An arginine stands at one edge of this site on tryptophan--tRNA ligase from Bacillales, on a helix that continues into a hydrophobic stretch of alanines and leucines. The binder is a 65-residue minibinder that lays two helices against this surface. All structures and effects on binding described here are computed predictions, not laboratory measurements.

Target sequence: MKTVFSGIQPSGTLTLGNYLGAMKHFVDMQSEFNCYFCIVDQHAITVPQERLKLRENIRSLAALYLAVGIDHEKATLFIQSEVPAHAQLGWLMQCVSYIGELERMTQFKDKSDGKDAVSSALLTYPPLMAADILLYKTDIVP

Starting binder sequence: QSPLERFIMRRYADFLDFFDNLEAYERSGKLSRATAMRFRRKLYRMMRETRKEVERLDAAEKAAQ

Backbone model:
Amino acid sequence: MKTVFSGIQPSGTLTLGNYLGAMKHFVDMQSEFNCYFCIVDQHAITVPQERLKLRENIRSLAALYLAVGIDHEKATLFIQSEVPAHAQLGWLMQCVSYIGELERMTQFKDKSDGKDAVSSALLTYPPLMAADILLYKTDIVP
Amino acid sequence: QSPLERFIMRRYADFLDFFDNLEAYERSGKLSRATAMRFRRKLYRMMRETRKEVERLDAAEKAAQ
């Protein structure tokens, strides 16, 4: 059975309609695939976050996953920061990454453009994404 | 707003309320082992019921197309 990994950031920037569209598809997938649905709070903190608001956003995203029909007997729903292996492998992925390659990535260029000070997290989150996918030997990223 | 979307939004509010209640017990120190088991059973029941109804409503929408 193929493995699916999906990470959604816990934020209020997308409409509920956008979330419902994607998540309805996840409900169908949980019957066919070995699904890991991850609330990627460690990716969310690559930009500044208010602690209480982040907690509210995590809770809201979890509630929405459940409301669309994610089933604990068919899929794994979890919070990224509660599984230490993500950050641990993320560090190893950083160690084998080259700073020049990371700096040339379009997402980094887009988010850092015009800023005097740039968080290192904007540069280094792609190794964390790679770690997320590799941990579960992922076949499909939706 | 379709019947499926209305159901999901209602269940979303229900799950938020569930999390509110659970947090209140935890913060107050009243989350005993027995109480935690009751929350767990309620959560699983809610999830099963939600999945069944979402499947029913989705099938009804597809049949109407």

The arginine is target R59, which pairs with D20 and E23 of the binder's first helix. That helix also sets I8, Y12, F15 and F19 along the hydrophobic stretch, while the second reaches the target loop containing D71 and H72. Each mutant is compared with the reference, the best design so far, which is initially the starting binder.

## Mutant 1: position 51

The substitution is R to M at position 51, in the second helix. R51 forms a salt bridge with target D71 and lies against G69 and the like-charged K74. The change is predicted to weaken binding greatly and is discarded. The mutant cannot be placed reliably on the target, so its contacts are unknown, but the missing charge pair is a plausible cause.

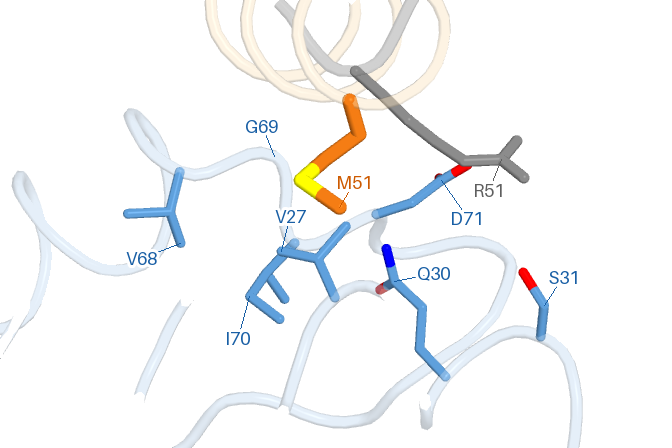
R to M at position 51, overlaid on the reference pose, with the old side chain gray, the new one orange and target residues, including G69 and D71, blue. Here and below, any dashes link polar atoms that lie close in one sampled model; only those that persist from model to model count as bonds in the text.

## Mutant 2: position 29

G to S at position 29 alters a binder loop residue with no stable target contact. It is computed to be favorable, and this mutant becomes the reference. S29 makes no stable contact either, so the interface does not explain the gain; serine may restrain the loop more than glycine does.

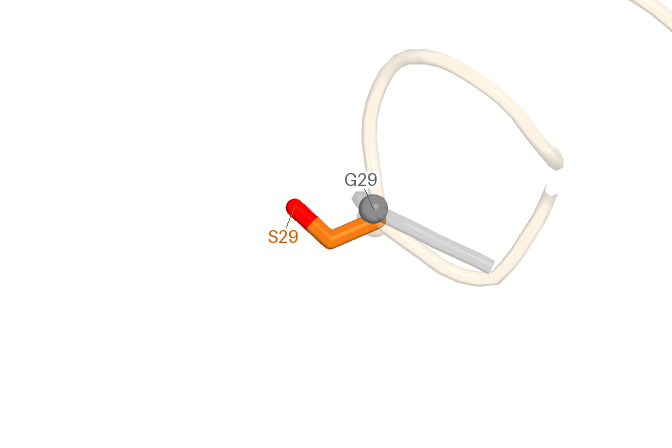
G to S at position 29, with no target residue near enough to show.

## Mutant 3: positions 12 and 54

Y to I at position 12 is combined with V to F at position 54. Y12 rests on target S60, A63 and L64, while V54 only grazes A67 and V68. The pair is computed to be strongly unfavorable and is dropped. I12 loses S60, whereas F54 reaches target L20, K24 and V68. The lost ring or the added bulk could be responsible, and their effects cannot be separated.

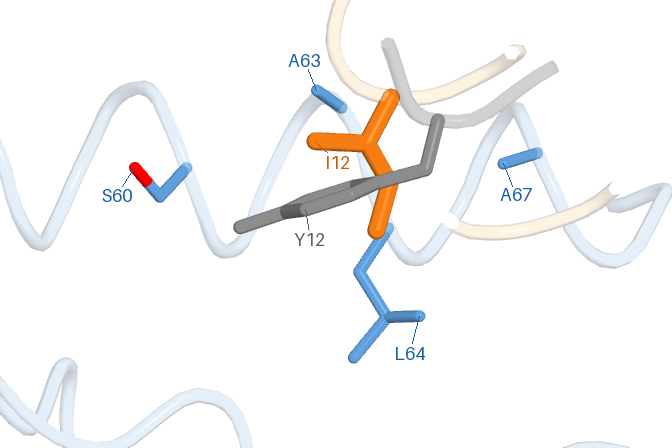
Y to I at position 12, beside target S60, A63, L64 and A67.

## Mutant 4: position 20

D to T at position 20 replaces one of the first-helix acids paired with target R59. Binding is predicted to weaken, so D20 stays. T20 scarcely reaches the arginine, and binder L16 shifts from target A63 to R59. A neutral hydroxyl is probably a poor substitute for a carboxylate opposite this positive charge.

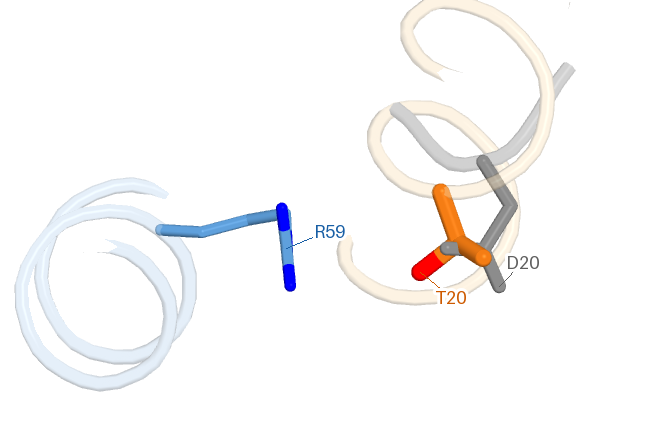
D to T at position 20, with target R59.

## Mutant 5: position 15

F to I at position 15 changes a first-helix residue that covers target A63, L66 and A67. The substitution is predicted to weaken binding sharply and is not kept. I15 touches the same three residues, so its partners alone do not explain the loss. A broad ring may cover the small alanines more fully than a branched chain can.

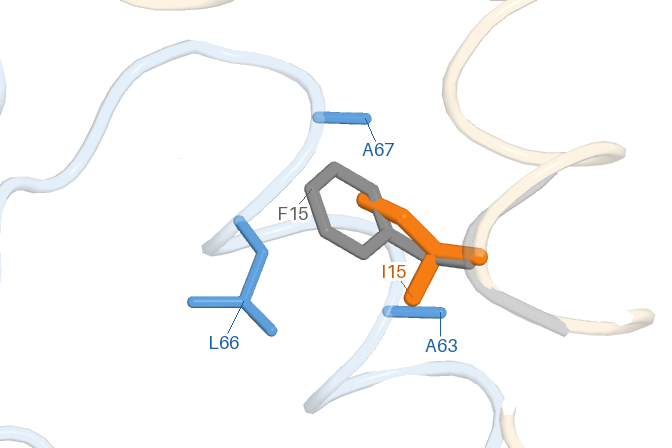
F to I at position 15, facing target A63, L66 and A67.

## Mutant 6: positions 12 and 44

Y to T at position 12 accompanies Y to K at position 44. Y12 contacts target S60, A63 and L64, and Y44, in the second helix, leans on H72. The combination is computed to be unfavorable, and the reference stands. T12 retains only A63, while K44 trades H72 for a salt bridge with target E73. The new charge pair apparently cannot repay the lost packing.

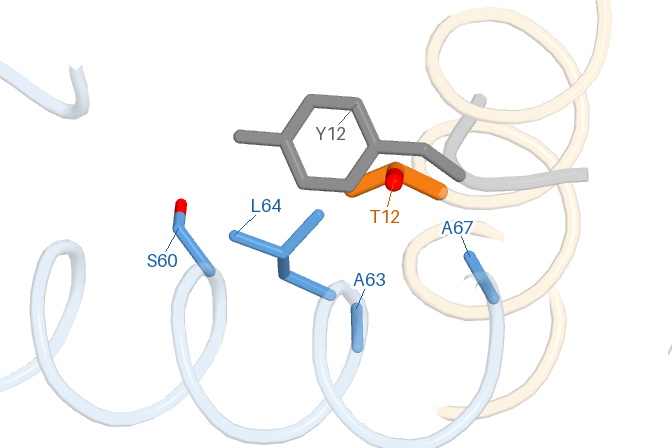
Y to T at position 12, near target S60, A63, L64 and A67.

## Mutant 7: positions 15 and 54

Here F to M at position 15 joins V to F at position 54. F15 sits over target A63, L66 and A67, and V54 lightly brushes A67 and V68. Predicted binding weakens greatly, and neither substitution is retained. No dependable binding arrangement emerges. Both mutants containing F54 fare badly, but each also removes a first-helix ring, leaving the cause uncertain.

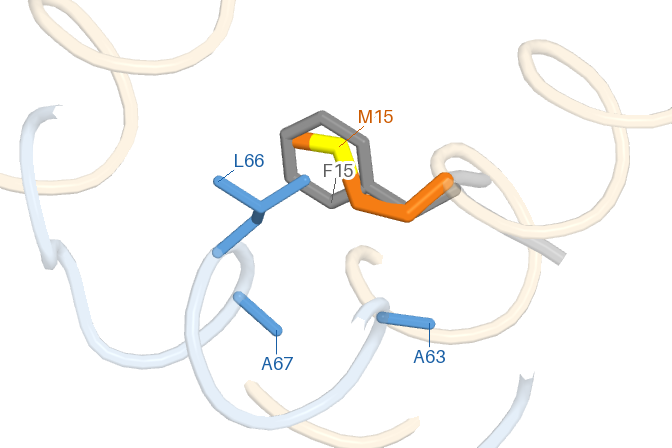
F to M at position 15, with target A63, L66 and A67.

## Mutant 8: positions 12 and 23

Y to T at position 12 returns, now with E to D at position 23. Y12 lies on target S60, A63 and L64, and E23 forms salt bridges with R55 and R59. The pair is computed to be roughly neutral, leaving the reference in place. T12 holds A63 and L64, and D23 preserves both bridges. Unless the two effects cancel, threonine is tolerated, which points toward K44 as the liability in mutant 6.

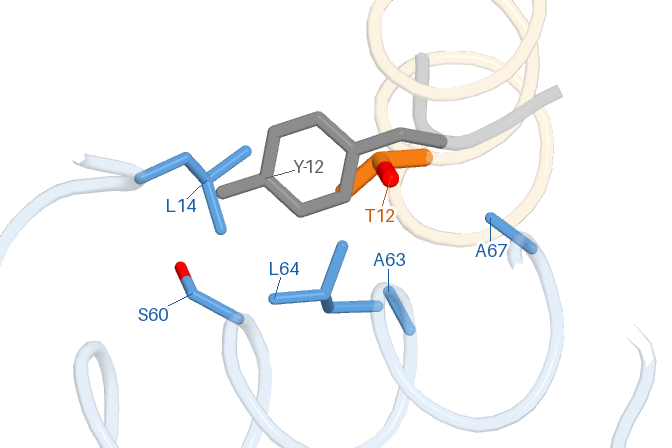
Y to T at position 12, among target L14, S60, A63, L64 and A67.

## Mutant 9: position 44

Y to Q at position 44 alters only the residue resting on target H72. It is computed to be highly unfavorable, so tyrosine remains. Q44 finds no lasting partner, suggesting that a flexible polar chain cannot reproduce the fit of an aromatic ring against the histidine.

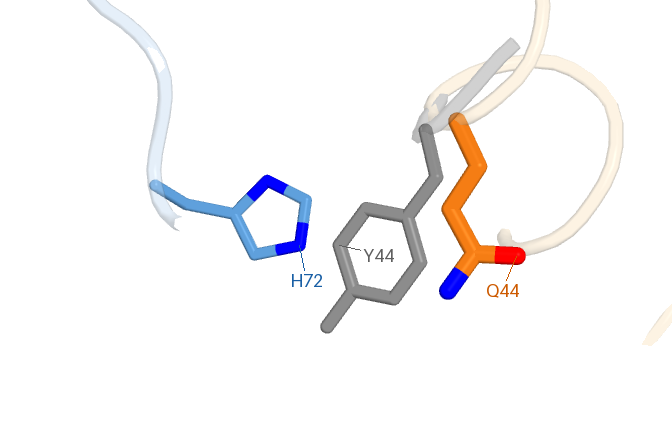
Y to Q at position 44, with target H72.

## Mutant 10: position 20

D to E at position 20 adds one methylene to an acid bridged to target R59. This is predicted to weaken binding markedly and is rejected. E20 makes only marginal contact with R59 despite keeping its charge. The salt bridge seems to depend on the reach and orientation of aspartate.

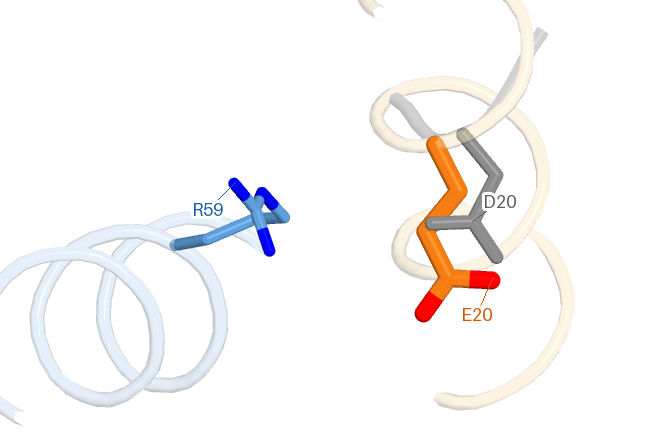
D to E at position 20, beside target R59.

## Mutant 11: positions 16 and 19

L to F at position 16 comes with F to R at position 19, both in the first helix. L16 touches target A63, and F19 spans R59, A62 and A63. Together they are computed to be very unfavorable and are set aside. The mutant's placement is too uncertain to assign contacts. Crowding at A63 and repulsion between binder R19 and target R59 are both possible.

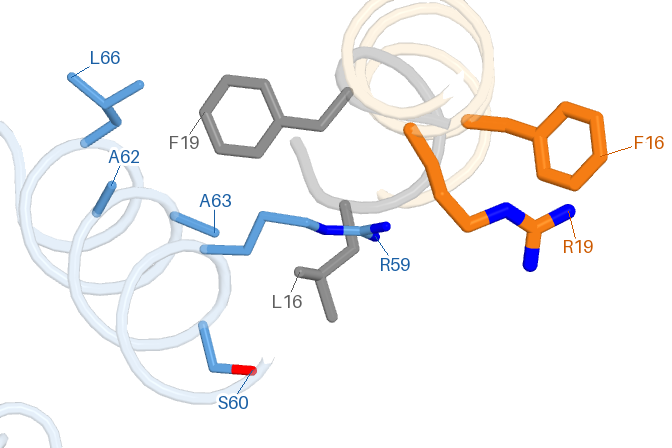
L to F at position 16 and F to R at position 19, overlaid on the reference pose near target R59, S60, A62, A63 and L66.

## Mutant 12: positions 5 and 58

E to D at position 5, in the first helix, is paired with D to Q at position 58, in the second. Neither original residue holds a steady target contact in the reference. The pair is predicted to strengthen binding and joins S29 in the new reference. D5 forms a salt bridge with target K24, and Q58 hydrogen-bonds to that lysine's backbone. Binder I8 also gains contact with K24, Y12 with target L16, and R51 with target G69. Engaging K24 from both helices probably helps, as may removing an acid near target D28, but neither substitution can be credited alone.

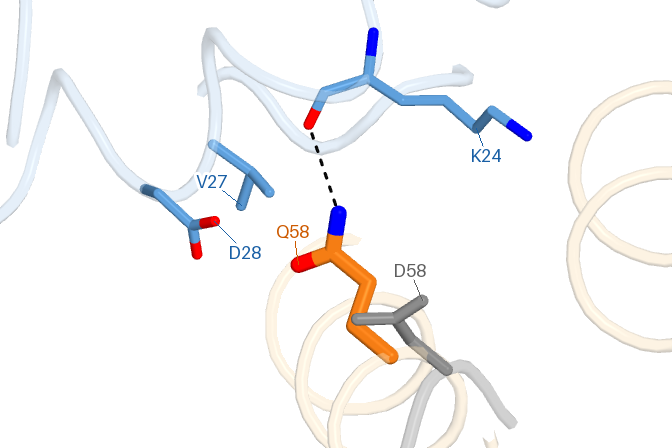
D to Q at position 58, with target K24, V27 and D28.

## Mutant 13: position 55

E to I at position 55 affects a second-helix residue that just skims target V27 and S31. Predicted binding is essentially unchanged, and E55 is kept. I55 only grazes V27, so this position is probably too peripheral for a hydrophobic side chain to bury much surface.

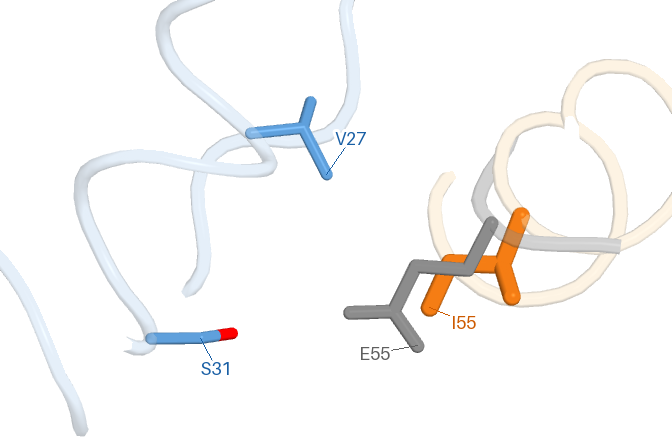
E to I at position 55, near target V27 and S31.

## Mutant 14: positions 12 and 60

Y to H at position 12 is made alongside A to E at position 60. Y12 now contacts target L16, S60, A63 and L64, while binder A60, in the second helix, has no stable partner. The outcome is computed to be about neutral, and the reference is unchanged. H12 keeps A63 and L64 and hydrogen-bonds to the side chain and backbone of target S60; binder E60 stays unengaged. The new bonds may offset the lost contact with target L16.

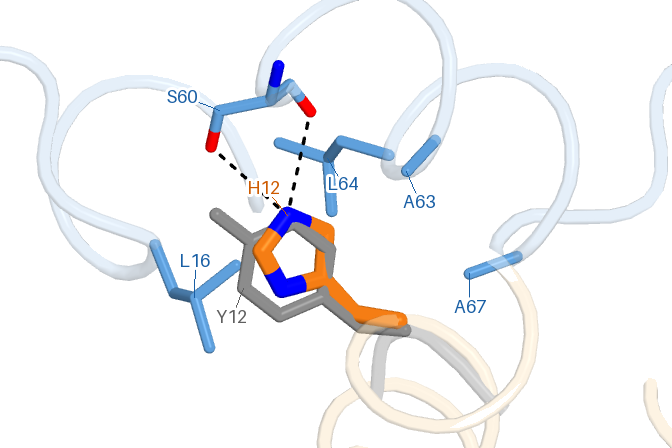
Y to H at position 12, among target L16, S60, A63, L64 and A67.

## Mutant 15: position 44

Y to M at position 44 replaces the ring on target H72 with a flexible hydrophobic chain. Binding is predicted to weaken severely, and the mutant is discarded. M44 still touches H72, although binder M47 loses target D71. As lysine and glutamine also appear in unfavorable mutants, the shape of tyrosine likely matters more than contact alone.

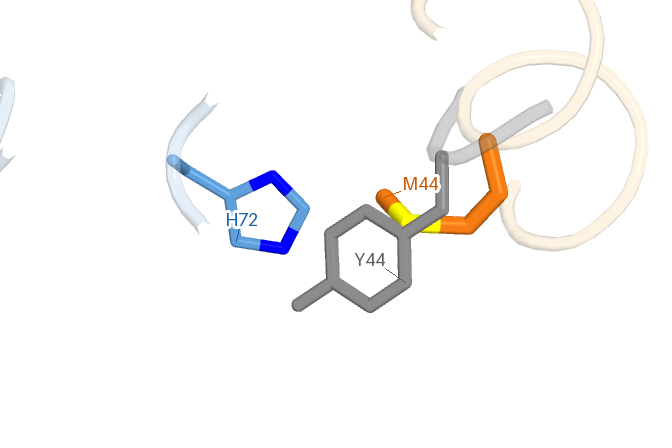
Y to M at position 44, beside target H72.

## Mutant 16: position 12

Y to F at position 12 removes the hydroxyl from the ring touching target L16, S60, A63 and L64. It is computed to be unfavorable, so Y12 is retained. F12 keeps all these partners, leaving no explanation in the contacts. A polar group may be useful here, consistent with the neutral mutants carrying histidine or threonine.

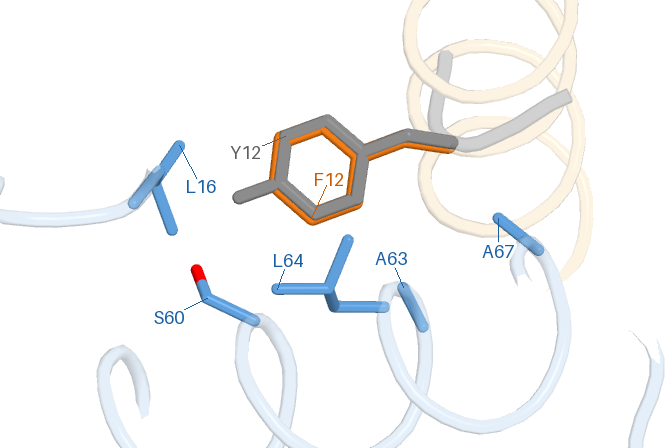
Y to F at position 12, with target L16, S60, A63, L64 and A67.

## What the target favors

The best design overall is mutant 12, which carries D5, S29 and Q58 and is predicted to bind much more strongly than the starting binder.

Final binder sequence: QSPLDRFIMRRYADFLDFFDNLEAYERSSKLSRATAMRFRRKLYRMMRETRKEVERLQAAEKAAQ

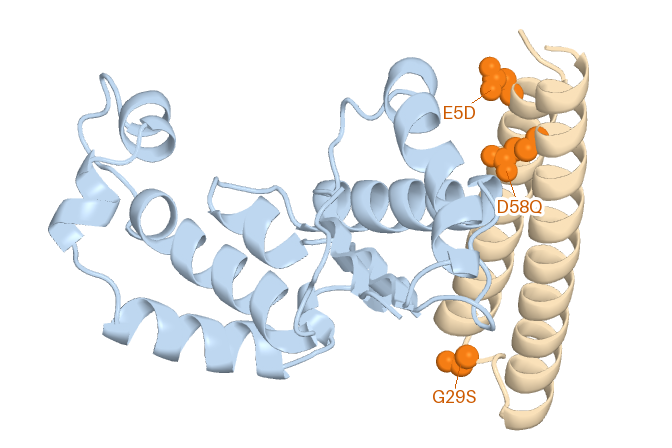
The final complex, with the target pale blue, the binder pale orange and side chains that differ from the start as orange spheres.

The predictions favor a hydrophobic first-helix face, built from I8, Y12, F15, L16 and F19, over the target surface around A63 and A67. Position 15 prefers phenylalanine to isoleucine, while position 12 appears to suit side chains that combine packing with a polar group. On the second helix, tyrosine is preferred at position 44, against target H72.

Around this core, the predictions favor aspartate at position 20 and an acid at 23 for target R59, arginine at 51 for target D71, and D5 together with Q58 for target K24. Serine is favored over glycine at loop position 29. They disfavor replacing the rings at 15 or 44, lengthening or neutralizing D20, and removing the charge at 51. Phenylalanine at 54, and F16 with R19, are also best avoided, although that evidence comes only from double mutants.